A phenylalanine in a surface loop is the landmark of this site on the Gnk2-homologous domain of Arabidopsis thaliana putative cysteine-rich repeat secretory protein 21. The binder is a 121-residue nanobody. All structures and binding outcomes here are computer predictions, not measurements.

Target sequence: YLHHKCVNDQGTYNSGTPYEKNLNSLIRTISTLNLNFGFVHSSNGDAPNSVFIKLQCRGDSYFSKCRSCLATANSEIRRRCPKNKEKIIWYDNCVLEISSIDT

Starting nanobody: EVKLVESGGGLVQPGGSLRLSCAASGRGYSVQNMGWYRQTPGKQRDLVAGISSYGDTKYGDSVKGRFTISRDNTKNTVYLQMNSLKPEDTAVYYCAAEMYDLERQRFYEYWGQGTQVTVSS

The predicted pose of the binder on its target:
Amino acid sequence: YLHHKCVNDQGTYNSGTPYEKNLNSLIRTISTLNLNFGFVHSSNGDAPNSVFIKLQCRGDSYFSKCRSCLATANSEIRRRCPKNKEKIIWYDNCVLEISSIDT
Amino acid sequence: EVKLVESGGGLVQPGGSLRLSCAASGRGYSVQNMGWYRQTPGKQRDLVAGISSYGDTKYGDSVKGRFTISRDNTKNTVYLQMNSLKPEDTAVYYCAAEMYDLERQRFYEYWGQGTQVTVSS
Repeated sequence: YLHHKCVNDQGTYNSGTPYEKNLNSLIRTISTLNLNFGFVHSSNGDAPNSVFIKLQCRGDSYFSKCRSCLATANSEIRRRCPKNKEKIIWYDNCVLEISSIDT
Repeated sequence: EVKLVESGGGLVQPGGSLRLSCAASGRGYSVQNMGWYRQTPGKQRDLVAGISSYGDTKYGDSVKGRFTISRDNTKNTVYLQMNSLKPEDTAVYYCAAEMYDLERQRFYEYWGQGTQVTVSS
């Protein structure tokens, strides 16, 4: 763990809302990847409930190391920023960004 | 049905250049990440380069600065420009694609058949 940001500029969401459902579904979907290239840039849902995820693993972190970082990063950023639509967490070997708009 | 069509391999002298290409097709899929791995006999596959549909790139350390990956989204084709080739670049180069199945809402990973690149005098 290095750092995180809970960003309020895009607003918040509550449990059980379409935004949360789209986020959970997108996380589940990208968790089916082996992460052969060590990055993800993907989206789910339609406006105003669209969710975008970017994951970037370090050059030597792909397959299992990248998958482990995704799992840890998702768990921690959801705990640290439970309601923020935009949130980012940095680890030594990956960065996870969640947003309602494509960056 | 998904198809990955690779081309551009061959024999080249040290210091030379080659350009690989790989075209992906598949009805009902959205092509996401594409790129190249390489493998020498008896060794694990090594990442050479990857590129997202948004243009994000990643390179293996041994090729950084010498190889350039690019992509034509209108043709779902990825290109690998290999410059300053060395004997240690000799390998089978595999195109790989991560493709999203729109109906099943999940990713699938597809690999090409491989193309030989040989760098020797």

Numbering runs sequentially along each chain, without an antibody scheme. That phenylalanine is target Phe37, with Asn34 and Asn36 in the same loop and Phe39 and His41 on the following strand. Substitutions are always in the binder, and each mutant is compared with the baseline, the best design so far.

## Mutant 1

Lys58→Asn changes a CDR2 lysine that rests against target Phe39 and Gly59 and hydrogen-bonds to the target backbone at Cys57 and Arg58. The modelled interface improves, and this becomes the baseline. Asparagine still meets Phe39 and bonds to the backbone of target Phe37, Cys57 and Gly59, so its donor group may be better placed.

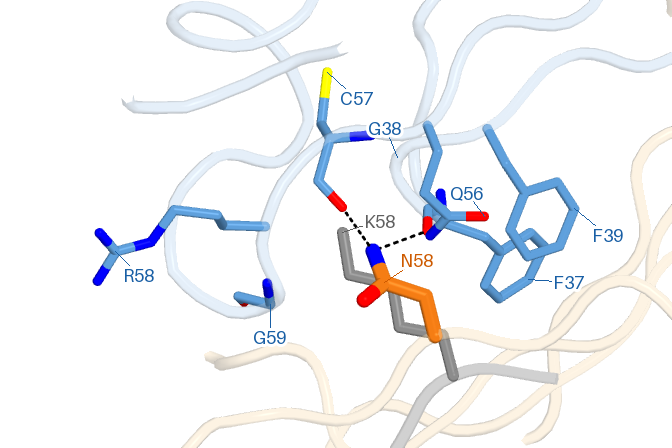
Lys58→Asn, with the old side chain gray, the new one orange, and target residues including Phe37, Cys57 and Gly59 blue. In every panel, a dashed line is a polar contact in that particular model; a bond that most other predictions lack is treated as absent in the text.

## Mutant 2

Asp56→Leu replaces a hydrogen-bond partner of target His41, while Asn58→Gln lengthens the amide that engages the target backbone. Computed binding goes down. Leucine lies against target Phe39 and Gln56 instead of His41, and glutamine keeps only the backbone bond to Cys57. Either loss of polar contact could be responsible.

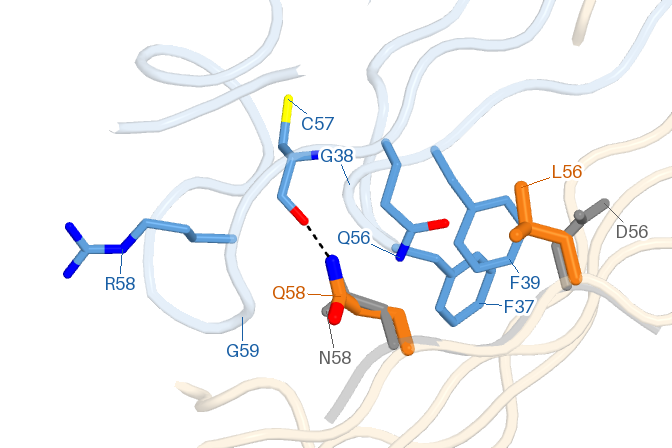
Asp56→Leu and Asn58→Gln beside target Phe39, Gln56 and Cys57.

## Mutant 3

Tyr54→Arg removes a CDR2 ring lying on target His41, and Asn58→Lys restores lysine opposite the target backbone. The modelled interface deteriorates sharply. Arginine forms a salt bridge with target Asp102, but lysine lacks the bond to Gly59. The reversion probably contributes, though the contacts hardly explain so large a drop.

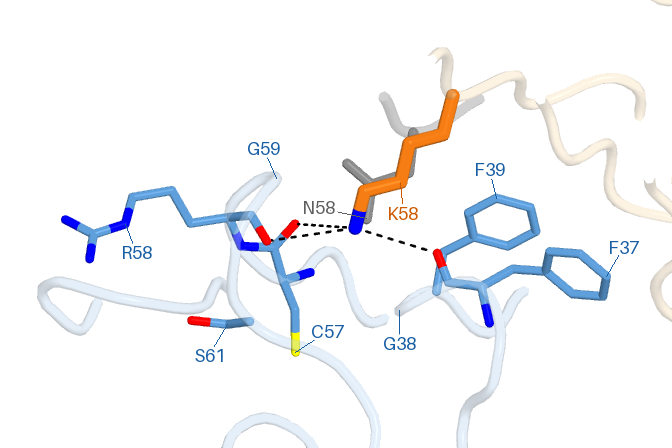
Asn58→Lys near target Phe37, Cys57, Arg58 and Gly59.

## Mutant 4

Glu98→Leu alters a CDR3 residue that touches target Phe37 and hydrogen-bonds to the backbone and side chain of Asn36. It is predicted to be very harmful, and no reliable binding pose emerges. Leucine's side chain cannot hydrogen-bond, which suggests that this loop needs a polar partner here.

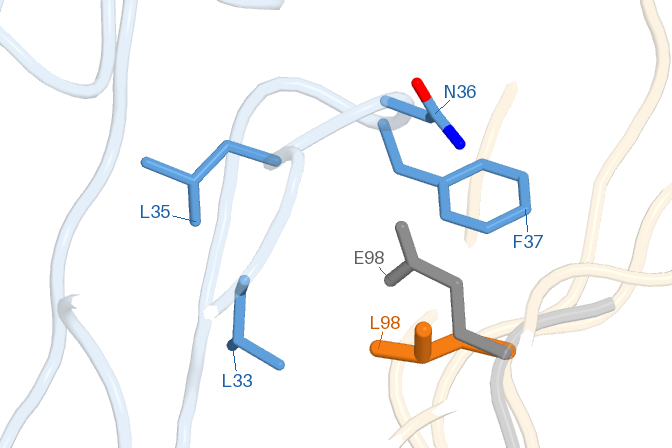
Glu98→Leu facing target Leu33, Leu35, Asn36 and Phe37.

## Mutant 5

Gly35→Ser and Gly50→Ile add side chains where the binder only grazes target Phe37 and, from position 50, Phe39. Computed binding falls steeply, leaving the nanobody's placement uncertain. One or both glycines may provide room for the target's rings.

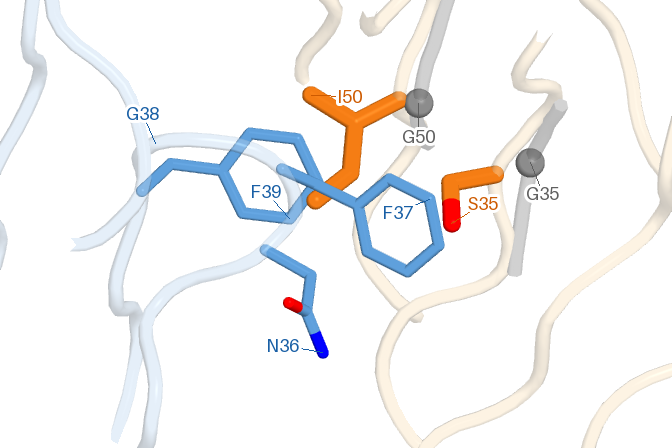
Gly35→Ser and Gly50→Ile laid onto the baseline pose, with target Phe37 and Phe39.

## Mutant 6

Met34→Glu changes a CDR1 residue that scarcely reaches target Phe37, and Tyr54→Asn takes the ring away from target His41. The modelled interface deteriorates badly, with no trustworthy pose. Position 34 usually faces a nanobody's core, where a charge would be costly, but lost aromatic packing could also matter.

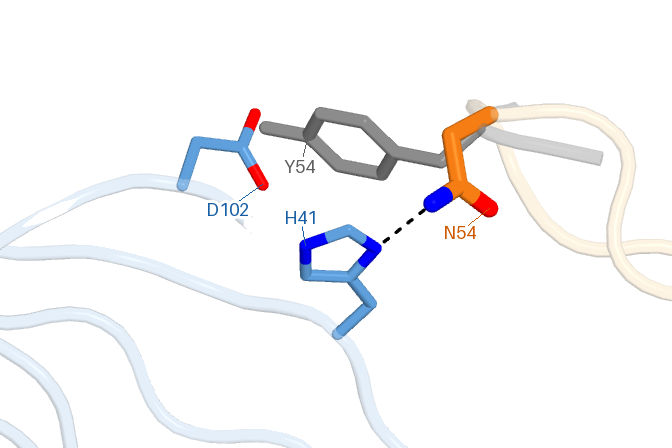
Tyr54→Asn with target His41 and Asp102.

## Mutant 7

Gly35→Val adds bulk at the edge of target Phe37, and Glu109→Gln neutralizes a CDR3 partner of target Asn34 and Asn36. The pair is predicted to be strongly harmful, and the complex cannot be placed with confidence. Crowding at position 35 would fit the earlier serine mutant, although neither isolates it.

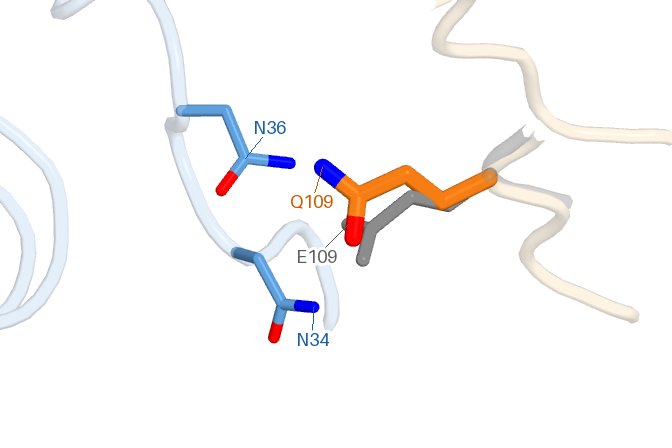
Glu109→Gln overlaid on the baseline pose, beside target Asn34 and Asn36.

## Mutant 8

Asp56→Asn and Glu109→Ser remove two carboxylates, the first bonded to target His41 and the second to Asn34 and Asn36. Computed binding goes up, and both substitutions are carried forward. The new residues keep the same hydrogen-bond partners, so the contacts offer no clear explanation.

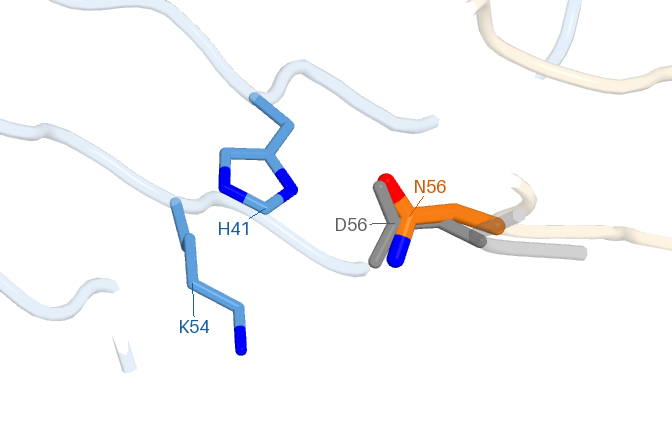
Asp56→Asn near target His41 and Lys54.

## Mutant 9

Asn56→Asp returns the acid in place of the amide bonded to target His41. This is predicted to be harmless, with no real gain, so the baseline keeps asparagine. Aspartate also bonds to His41, and their equivalence points to binder Ser109 as the source of the preceding improvement.

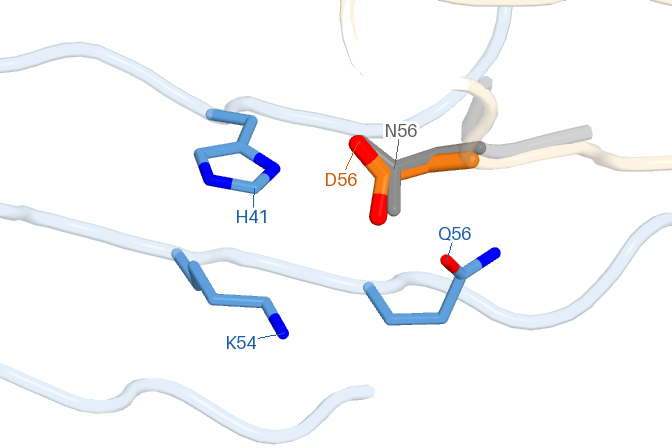
Asn56→Asp alongside target His41, Lys54 and Gln56.

## Mutant 10

Gly50→Ile, at the fringe of target Phe37 and Phe39, comes with Phe107→Tyr, whose original ring lies on target Thr29 and Leu33. Computed binding drops heavily, and there is no dependable pose to inspect. Isoleucine is suspect because mutant 5 shares it, but the added hydroxyl cannot be cleared.

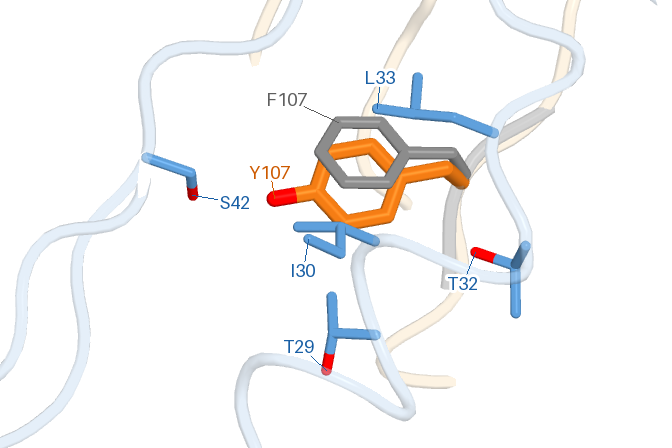
Phe107→Tyr placed on the baseline pose, with target Thr29, Ile30, Thr32 and Leu33.

## Mutant 11

Gly50→Met and Thr57→Met enlarge two CDR2 residues that only brush target Phe39, along with Phe37 and Gln56 respectively. The modelled interface deteriorates severely and its geometry becomes uncertain. Even a flexible side chain may be too much at position 50.

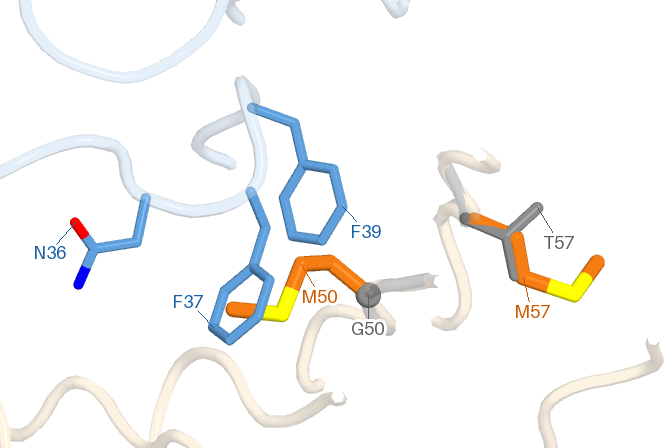
Gly50→Met and Thr57→Met superposed on the baseline pose, near target Phe37 and Phe39.

## Mutant 12

Gly50→Lys and Ile51→Pro change neighbours that both skim target Phe39. Together they are predicted to be very harmful, yielding no convincing complex. Lysine could force a charge against the target's rings, while proline could distort the binder's strand.

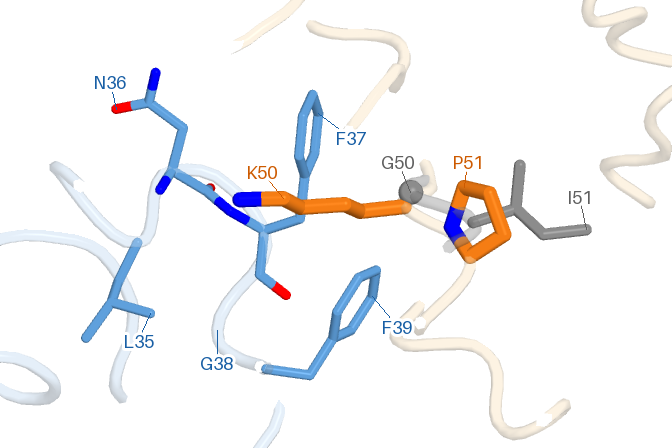
Gly50→Lys and Ile51→Pro laid onto the baseline pose, opposite target Phe37, Gly38 and Phe39.

## Mutant 13

Ser52→Arg replaces a small CDR2 residue sitting against target Phe39. Computed binding goes far down, and the nanobody finds no reliable position. The space beside that ring is probably too tight for a long, charged side chain.

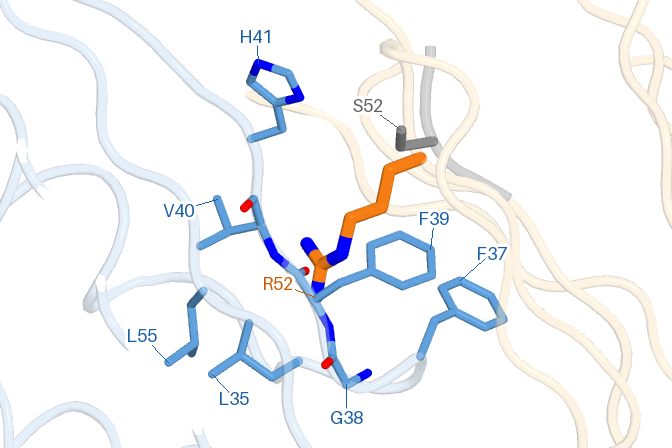
Ser52→Arg overlaid on the baseline pose, among target Phe37, Phe39 and His41.

## Mutant 14

Ile51→Glu and Ser52→Asn alter a marginal and a direct contact with target Phe39, respectively. The modelled interface deteriorates. Both contacts persist, but binder Asn56 loses its bond to target His41. The larger amide, or a charge at a normally inward-facing position, may shift CDR2.

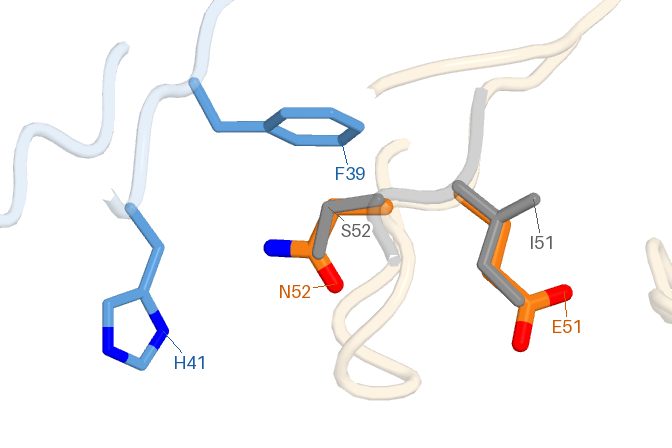
Ile51→Glu and Ser52→Asn with target Phe39 and His41.

## Mutant 15

Ala96→Glu swaps out a methyl group that meets target Phe37 at the base of CDR3. The substitution is predicted to be harmful. Glutamate keeps that contact and bonds to target Asn36, while binder Ser109 loses its own bond there. The new carboxylate may displace a useful partner and be costly to bury.

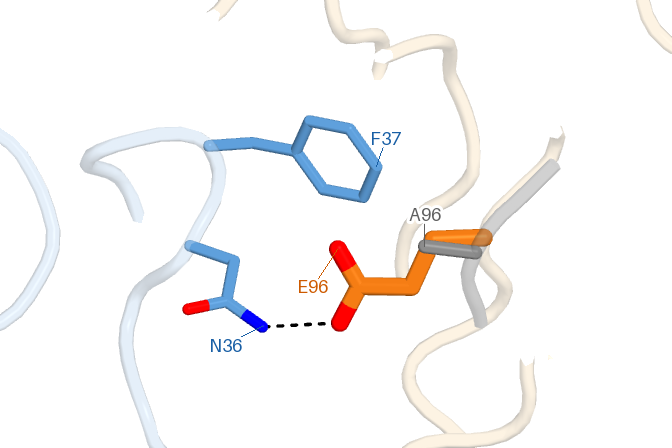
Ala96→Glu against target Asn36 and Phe37.

## Mutant 16

Asn58→Arg changes a residue that now touches target Phe39 and bonds to the Phe37 backbone, and Tyr100→Leu removes a CDR3 ring from target Thr29. Computed binding rises, making this the baseline. Arginine lies along target Phe37, Phe39 and Gly59 and bonds to the target backbone at Phe37, Arg58 and Gly59, whereas leucine hardly reaches Thr29. Arginine's broad, donor-rich head is a plausible cause, but neither substitution is tested alone.

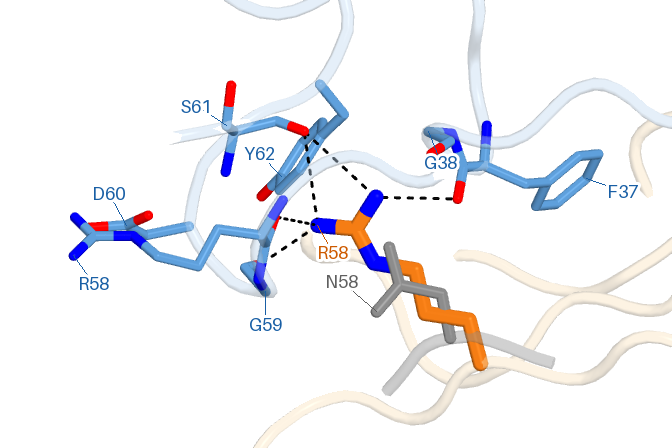
Asn58→Arg beside target Phe37, Arg58, Gly59 and Asp60.

## Mutant 17

Ser109→Glu restores the acid where serine bonds to target Asn34 and Asn36. The modelled interface deteriorates, so serine stays. Glutamate reaches the same partners, suggesting that a small neutral residue makes these bonds at a lower cost in desolvation or flexibility.

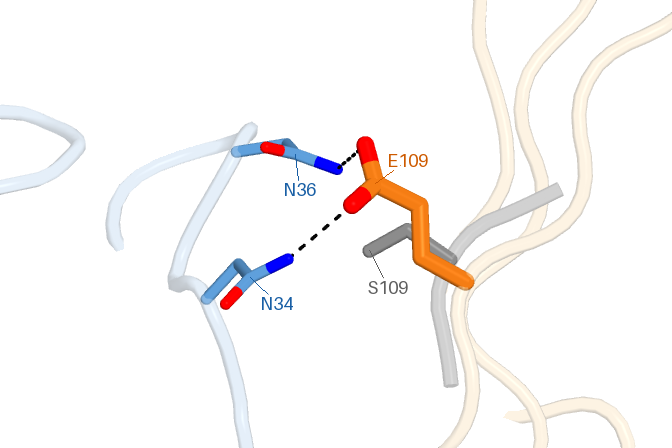
Ser109→Glu facing target Asn34 and Asn36.

## Mutant 18

Met34→Val and Gly50→Asn change residues in glancing contact with target Phe37, the glycine also bordering Phe39. Computed binding plunges, with no credible pose. Every mutant that fills position 50 fares this way, consistent with crowding, though each carries a second substitution.

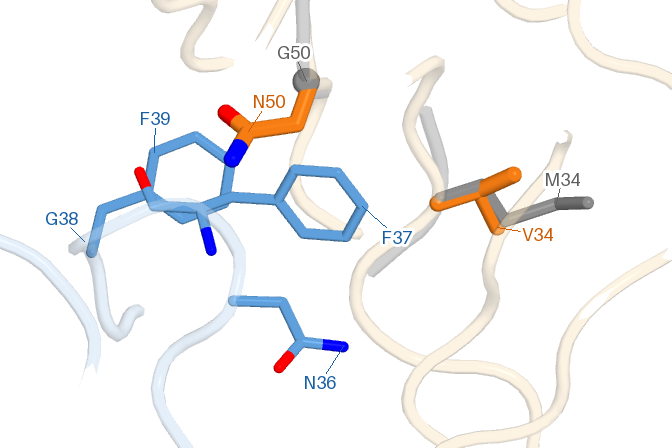
Met34→Val and Gly50→Asn set onto the baseline pose, near target Phe37 and Phe39.

## The resulting design

The best design is mutant 16, which differs from the start by Asp56→Asn, Lys58→Arg, Tyr100→Leu and Glu109→Ser. Its predicted binding is far better than the starting nanobody's, and its interface is modelled with moderate confidence.

Final sequence: EVKLVESGGGLVQPGGSLRLSCAASGRGYSVQNMGWYRQTPGKQRDLVAGISSYGNTRYGDSVKGRFTISRDNTKNTVYLQMNSLKPEDTAVYYCAAEMLDLERQRFYSYWGQGTQVTVSS

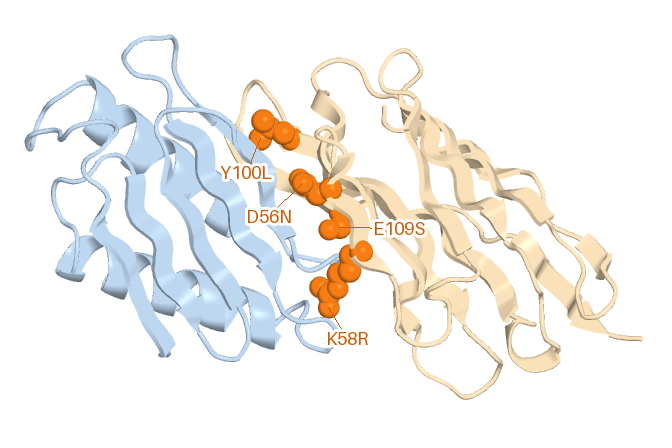
The whole final complex, with the target pale blue, the binder pale orange and the side chains that differ from the start as orange spheres.

## What this target wants

The predictions favor a binder that fits closely around target Phe37 and Phe39, here using Asn33, framework Tyr37 and Leu47, and a small residue at 52. Around the rings they favor well-placed polar groups: binder Glu98 and a small, neutral Ser109 for the target's Asn34 to Asn36 stretch, and a donor to the target backbone at 58, either asparagine or, alongside Leu100, arginine. Asparagine and aspartate at binder position 56 serve target His41 about equally. Binder Tyr54 covers that histidine and Phe107 covers the target helix at Thr29 and Ile30, although neither aromatic is varied alone.

The predictions disfavor leucine at binder position 98, arginine at 52, and glutamate at 96 or 109. On the weaker evidence of paired substitutions, they also favor keeping binder Met34 and Ile51, and leaving Gly35 and Gly50 without side chains so that the target's rings have room.